Q: What are we starting from?

A: A helical minibinder against a DUF402 domain-containing protein from Kurthia. Nothing here has been made or measured; all structures and binding effects are computed.

Target: MKLPPGITGFFDGSASFQMVDSKKFRSICYEVSMHPAIKLLTIQEATYPVNYMCAKFVFYNEPIQVVMNAYYPLFTTTVIAEDGHFVFCDLPEEFCLFEQHYQCITVEDLERMIEEHYLEQLSEVEREQVAFWKPERLGEVIFNAWD

Starting binder: GESAIDRFIRYMRRLWREGKREESNEYLAALAEHIEDPRDRARYQRVVRVYSQVRQEDVAEAFLQLRKLKKILENGPLGPGGERLLEEVARLAQ

Modelled complex:
């Protein structure tokens, strides 16, 4: 799978981009929270320094979050480890409404080690960020909190 | 083994857990003036600013910022004062 240009949230000065509709994302979050096992806590917009929207839930009394890339309609479910990194999780059945609107990236794909062929379509600005931050997993490029 | 930067960051995490946020902010801020590359220094200072605003209960957020600071410090050389500060703090982490 090759990462499309702009997915990191870094653009050169001549590029234009369109953000994924955050109102639609919020609406889906509220609808999913109607399920008795799911409580919506917060929805965070994609603002500097993150390149993703984030909805935080309690699911069967455990925290879980849905993260969605701000520029491509790509999402996953995660748990935050104590050191702040994402633990990518298979999409629970109860959250399947997101898949009707957006593409869920599999844990297998998110956990892939960074290799050059995944980065070929990224802009030079984006490749410079990758070279600096040295992410280990594809999921860390797709959902990042870089400078 | 564990580098001086690794020991420094580990001590910052310890200070955070002990509720000594202002002390960790002071050490992190003091190190900034020793970062020789001006672009790295600017990036470091922006991250320190975010770190200083993290609430005490937001451990994962604080530790994320510390991980970013570690990567910035590892990117290039520190001046002699920076190396000395790292060594002094490493003794405190014992």
């Amino acid at each position: 799978m090759k990462l499309p240009p702009g997915i990191t949230g870094f653009f050169d000065g001549s590029a234009s981009f369109q953000m994924v509709d955050s109102k639609k994302f919020r609406s889906i979050c509220y609808e999913v929270s109607m399920h008795p096992a799911i409580k919506l806590l917060t929805i965070q917009e994609a603002t500097y320094p993150v390149n993703y929207m984030c909805a935080k839930f309690v699911f069967y009394n455990e925290p879980i979050q849905v993260v969605m890339n701000a520029y491509y309609p790509l999402f996953t479910t995660t748990v935050i480890a104590e050191d702040g990194h994402f633990v990518f999780c298979d999409l629970p059945e109860e959250f399947c409404l997101f898949e009707q609107h957006y593409q869920c990236i599999t844990v297998e794909d998110l956990e892939r080690m960074i290799e050059e062929h995944y980065l070929e379509q990224l802009s030079e600005v984006e490749r410079e960020q990758v070279a600096f931050w040295k992410p280990e997993r594809l999921g860390e490029v797709i959902f990042n909190a870089w400078d | 083994g564990e580098s001086a930067i690794d020991r420094f960051i580990r001590y910052m995490r310890r200070l955070w857990r002990e509720g000594k946020r202002e002390e960790s902010n002071e050490y992190l801020a003091a190190l900034a003036e020793h970062i020789e590359d001006p672009r790295d220094r600017a990036r470091y200072q922006r991250v320190v600013r975010v770190y200083s605003q993290v609430r005490q209960e937001d451990v994962a957020e604080a530790f994320l910022q510390l991980r970013k600071l570690k990567k910035i410090l590892e990117n290039g050389p520190l001046g002699p004062g920076g190396e000395r500060l790292l060594e002094e703090v490493a003794r405190l982490a014992q």

The binder's fourth helix runs from the target's Asp83 and His85 to its Phe132 and Trp133. Binder Arg17, Arg46 and Arg67 form salt bridges with target Glu82, Asp147 and Asp83, respectively.

Q: Give a verdict on editing the binder's phenylalanine 63 to alanine and leucine 64 to isoleucine: tighter, looser, or the same?

A: Predicted tighter, so this becomes the parent sequence. Position 63 gives up its packing on target Asp83, but Ile64 settles against target Ile80 and Gly84, where leucine made little contact. Either edit could be responsible.

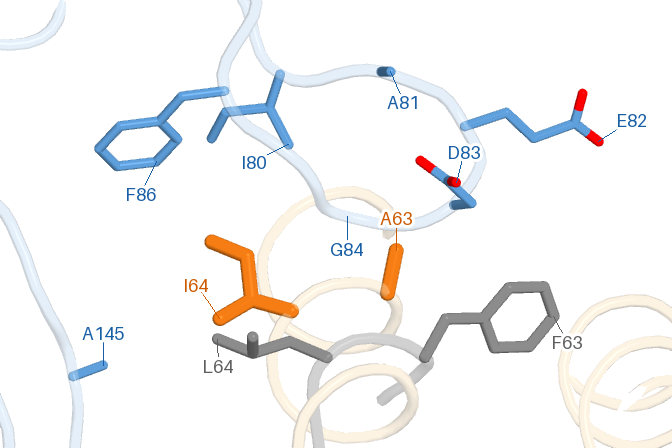
Phenylalanine 63 to alanine and leucine 64 to isoleucine near target Ile80, Asp83 and Gly84, with old side chains gray, new ones orange and target residues blue. Dashes in these pictures mark polar contacts in a single prediction; the text goes by what most predictions agree on, which may be fewer bonds.

Q: What do isoleucine 64 to asparagine and lysine 71 to tyrosine do to affinity?

A: They reduce predicted affinity sharply, leaving no reliable pose. The variant replaces both the nonpolar contact with target Ile80 and a lysine that hydrogen-bonds to the target's Trp133 backbone.

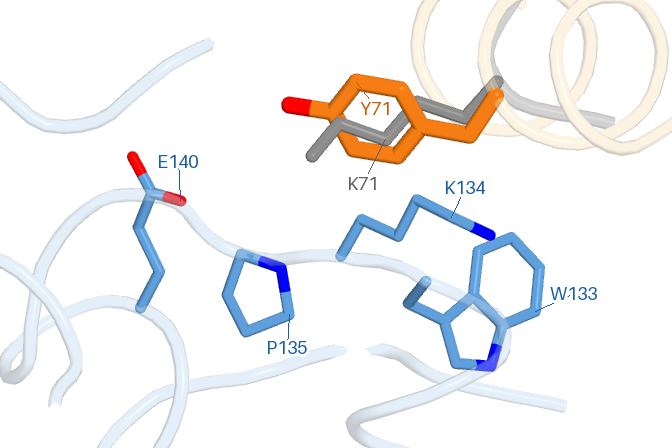
Lysine 71 to tyrosine near target Trp133 and Lys134.

Q: Would arginine 13 to glutamate with alanine 60 to isoleucine give me a better binder?

A: No, a far worse one is predicted. Position 13 loses target Asp83, and neither Ile60 nor Ile64 packs against target Ile80. Glutamate may be unwelcome near that acidic loop.

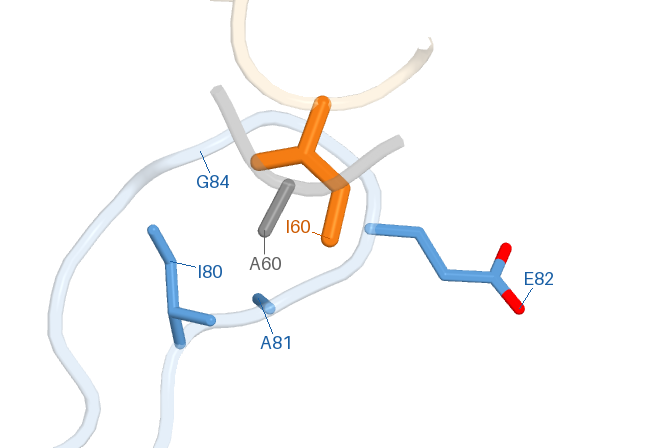
Alanine 60 to isoleucine near target Ile80 and Glu82.

Q: Tighter or looser with alanine 63 to isoleucine and arginine 67 to lysine?

A: Looser, in the model. Ile63 touches target Asp83 and Lys67 keeps the salt bridge there, but binder residues 60 and 64 lose target Ile80, which may matter more.

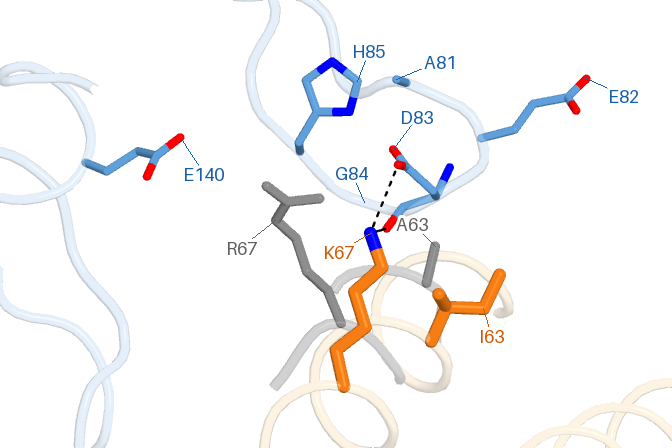
Alanine 63 to isoleucine and arginine 67 to lysine near target Asp83 and His85.

Q: How do arginine 13 to threonine and alanine 63 to glutamate affect affinity?

A: Predicted affinity falls steeply, with no convincing placement. Removing a positive charge and adding a negative one beside target Glu82 and Asp83 plausibly causes repulsion.

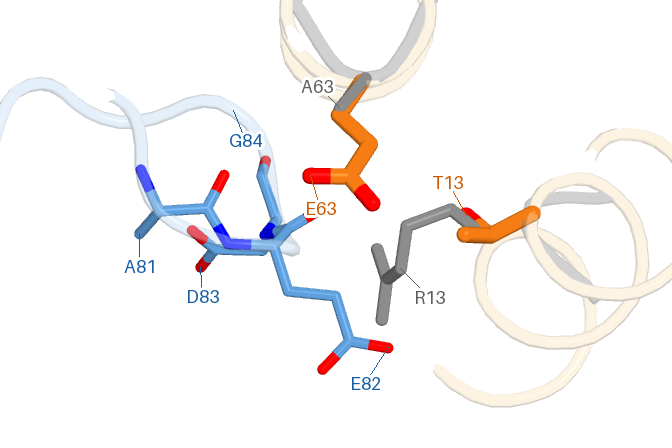
Arginine 13 to threonine and alanine 63 to glutamate, overlaid on the parent's pose near target Glu82 and Asp83.

Q: Would ordering lysine 68 to phenylalanine with asparagine 75 to isoleucine be an upgrade?

A: No, it is expected to bind much worse. Ile75 adds contact with target Trp133, but Phe68 loses that ring and cannot make lysine's hydrogen bond to the target's Ala145 backbone. Binder Arg67 also loses its salt bridge.

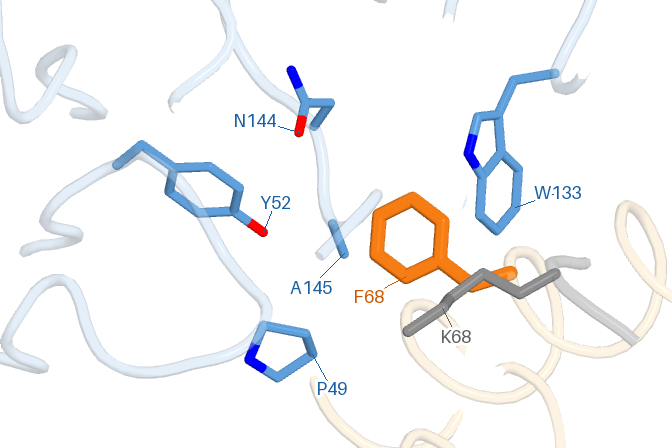
Lysine 68 to phenylalanine near target Trp133 and Ala145.

Q: Your verdict on arginine 13 to phenylalanine and isoleucine 64 to threonine?

A: Predicted looser. Phe13 leaves target Asp83, and the smaller, more polar Thr64 no longer packs against target Ile80. The binder's Arg67 salt bridge goes too.

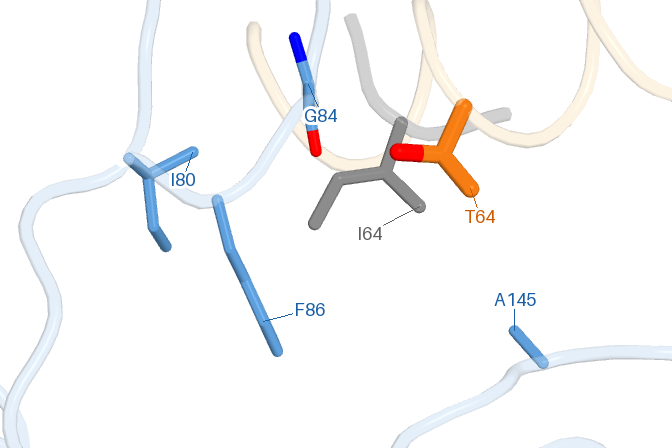
Isoleucine 64 to threonine near target Ile80 and Gly84.

Q: What happens to affinity with lysine 71 to arginine and isoleucine 72 to glutamine?

A: It is predicted to stay about level, so the parent sequence stands. Arg71 still lies against target Trp133 and gains a salt bridge to target Glu140, while Gln72 keeps isoleucine's contacts. Binder Arg43 loses target Asp147, perhaps offsetting the gain.

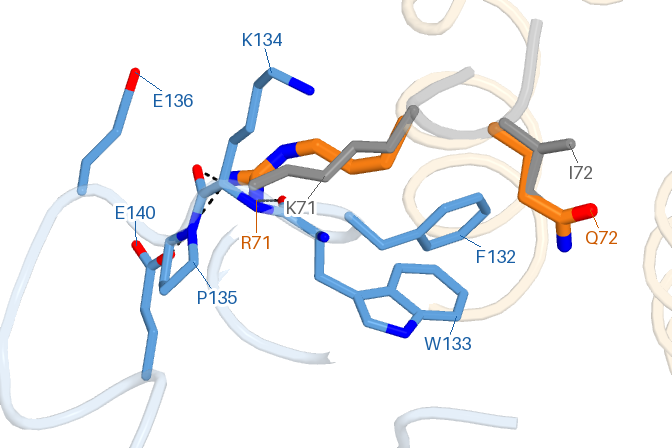
Lysine 71 to arginine and isoleucine 72 to glutamine near target Phe132, Trp133 and Glu140.

Q: Do aspartate 40 to histidine and arginine 67 to tyrosine make a better binder?

A: No, a roughly equivalent one by prediction, and neither edit is kept. His40 rests on target Phe132, and Tyr67 covers target Asp83, Gly84 and His85 without a salt bridge. Binder Asn75 gains backbone hydrogen bonds as Lys71 loses target Trp133.

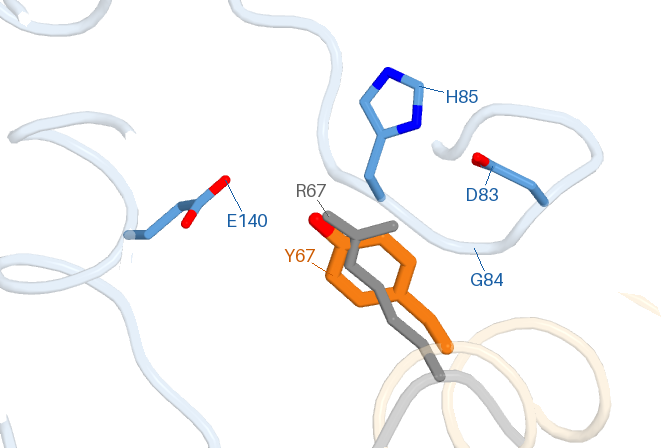
Arginine 67 to tyrosine near target Asp83, Gly84 and His85.

Q: Tighter, looser or the same with alanine 60 to aspartate and isoleucine 64 to methionine?

A: Modelled as tighter, and this is the new parent sequence. Asp60 keeps contact with target Ile80, while Met64 holds target Ile80 and Gly84 and also reaches Phe86. Its long, flexible, nonpolar chain seems to suit that patch, though neither edit is isolated.

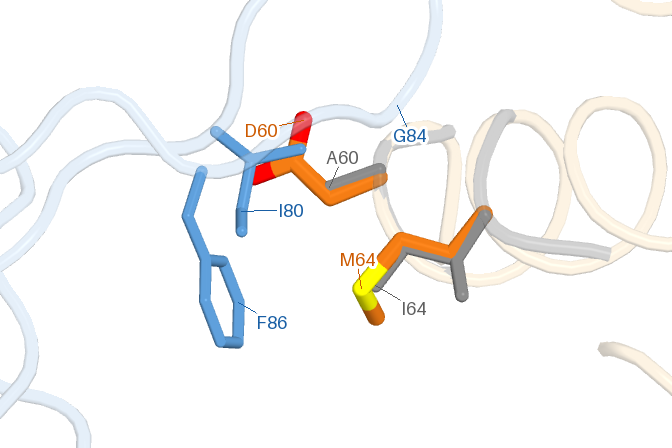
Alanine 60 to aspartate and isoleucine 64 to methionine near target Ile80, Gly84 and Phe86.

Q: What do alanine 63 to aspartate and lysine 68 to proline do to affinity?

A: They cut predicted affinity heavily, and no dependable pose emerges. Proline removes lysine's hydrogen bond to target Ala145 and probably disrupts the helix, while aspartate brings negative charge near target Asp83.

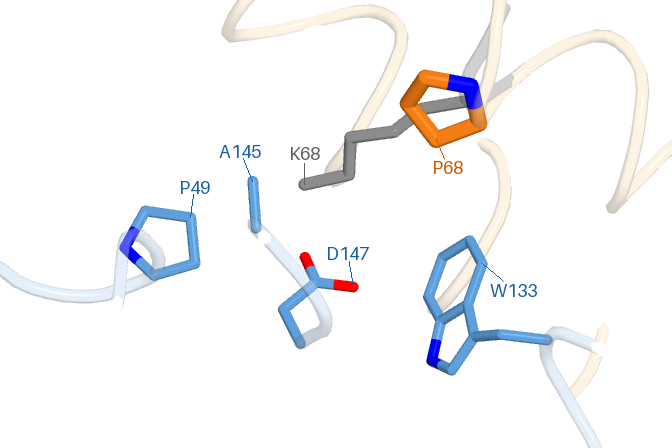
Alanine 63 to aspartate is paired here with lysine 68 to proline, the latter shown on the parent's pose near target Trp133 and Ala145.

Q: Would tryptophan 16 to threonine with glutamine 94 to glutamate improve the binder?

A: No, predicted binding is about the same, and the parent sequence stays. Neither position touches the target consistently, before or after.

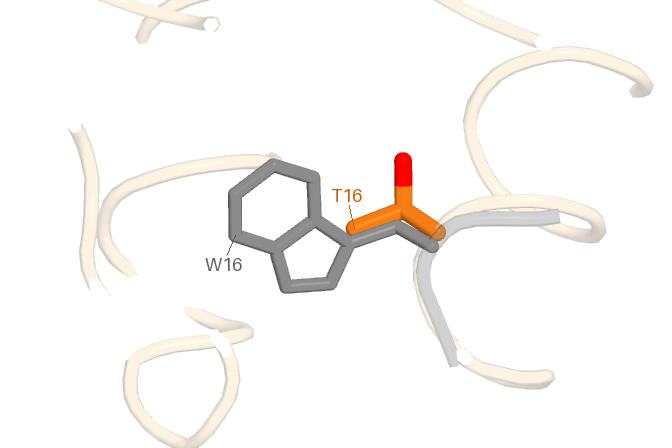
Tryptophan 16 to threonine, with no target residue close enough to draw.

Q: And the verdict on methionine 64 to lysine and arginine 67 to tryptophan?

A: Looser, the predictions say. Lys64 loses target Phe86 and puts its charge near the target's Lys56, a likely repulsion. Trp67 packs in arginine's place but cannot form its salt bridge.

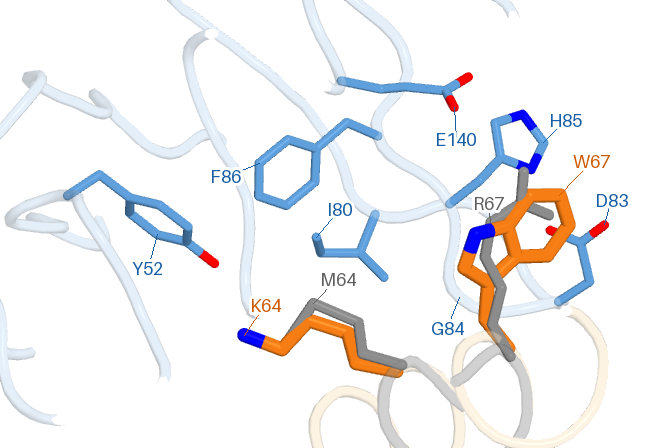
Methionine 64 to lysine and arginine 67 to tryptophan near target Ile80, Asp83 and Phe86.

Q: Where does affinity go with methionine 64 to serine and arginine 67 to tyrosine?

A: Down, as computed. Little Ser64 only grazes target Ile80 and Gly84 and misses Phe86, while Tyr67 again gives up the salt bridge. That tyrosine is tolerated alongside His40, so serine is the likelier cause.

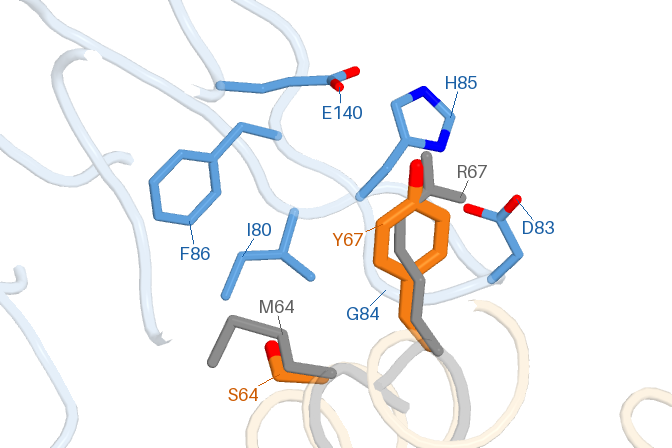
Methionine 64 to serine and arginine 67 to tyrosine near target Ile80, Asp83 and Phe86.

Q: Would I get a better binder from aspartate 40 to phenylalanine and aspartate 60 to isoleucine?

A: No, the model rates it about equal, so neither edit carries forward. Position 40 still touches target Phe132, and position 60 target Ile80. Tolerance of Ile60 here suggests that Glu13 drives the earlier drop, although the parent sequence differs.

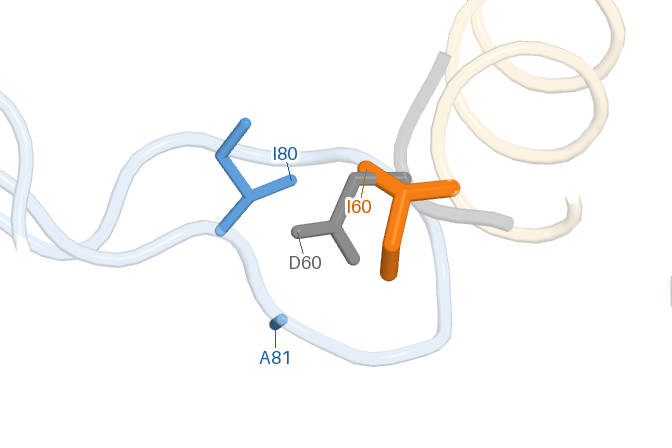
Aspartate 60 to isoleucine near target Ile80 and Ala81.

Q: Tighter or looser with arginine 17 to lysine and lysine 71 to histidine?

A: Predicted looser. Lys17 keeps the salt bridge to target Glu82, and His71 still hydrogen-bonds to the target's backbone, at Phe132 and Trp133 instead of Trp133 and Lys134. Binder Arg43 loses target Asp147, but the contacts don't settle the cause.

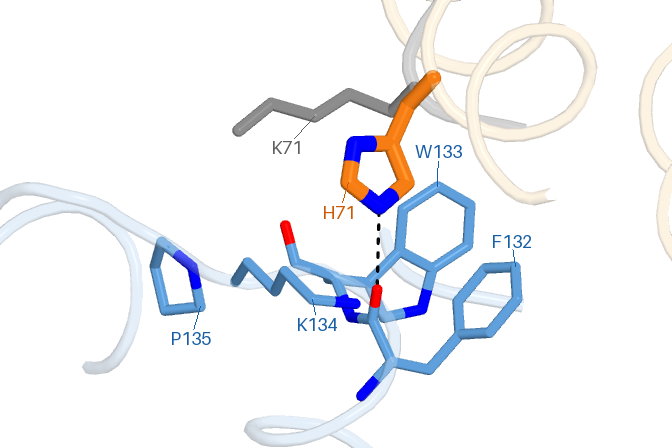
Lysine 71 to histidine near target Phe132, Trp133 and Lys134.

Q: Which design comes out best overall?

A: The one carrying alanine 60 to aspartate, phenylalanine 63 to alanine and leucine 64 to methionine. It is predicted to bind far better than the start, with a confidently modelled interface.

Final binder: GESAIDRFIRYMRRLWREGKREESNEYLAALAEHIEDPRDRARYQRVVRVYSQVRQEDVDEAAMQLRKLKKILENGPLGPGGERLLEEVARLAQ

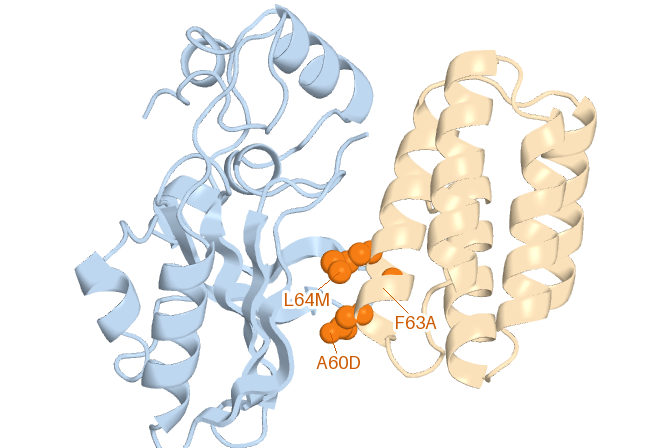
The final complex, with the target pale blue, the binder pale orange and side chains that differ from the start as orange spheres.

Q: What does this target want from a binder?

A: The predictions favor a sizeable nonpolar side chain at binder position 64, with methionine reaching target Ile80, Gly84 and Phe86, and a small alanine at 63. They favor positive residues facing the target's acids: Arg13, Arg17 and Arg67 at Glu82 and Asp83, and Arg43 and Arg46 at Asp147, though tyrosine can stand in at 67. Binder Lys68 and a lysine or arginine at 71 suit the target's Trp133 and nearby backbone, while binder residues 72 and 75 cover target Phe132. Binder positions 40 and 60 look more forgiving.

Because the edits come in pairs, individual blame is inferred, but the predictions argue against replacing Arg13 or Lys68, acids at 63, polar or charged residues at 64, and rings at 71.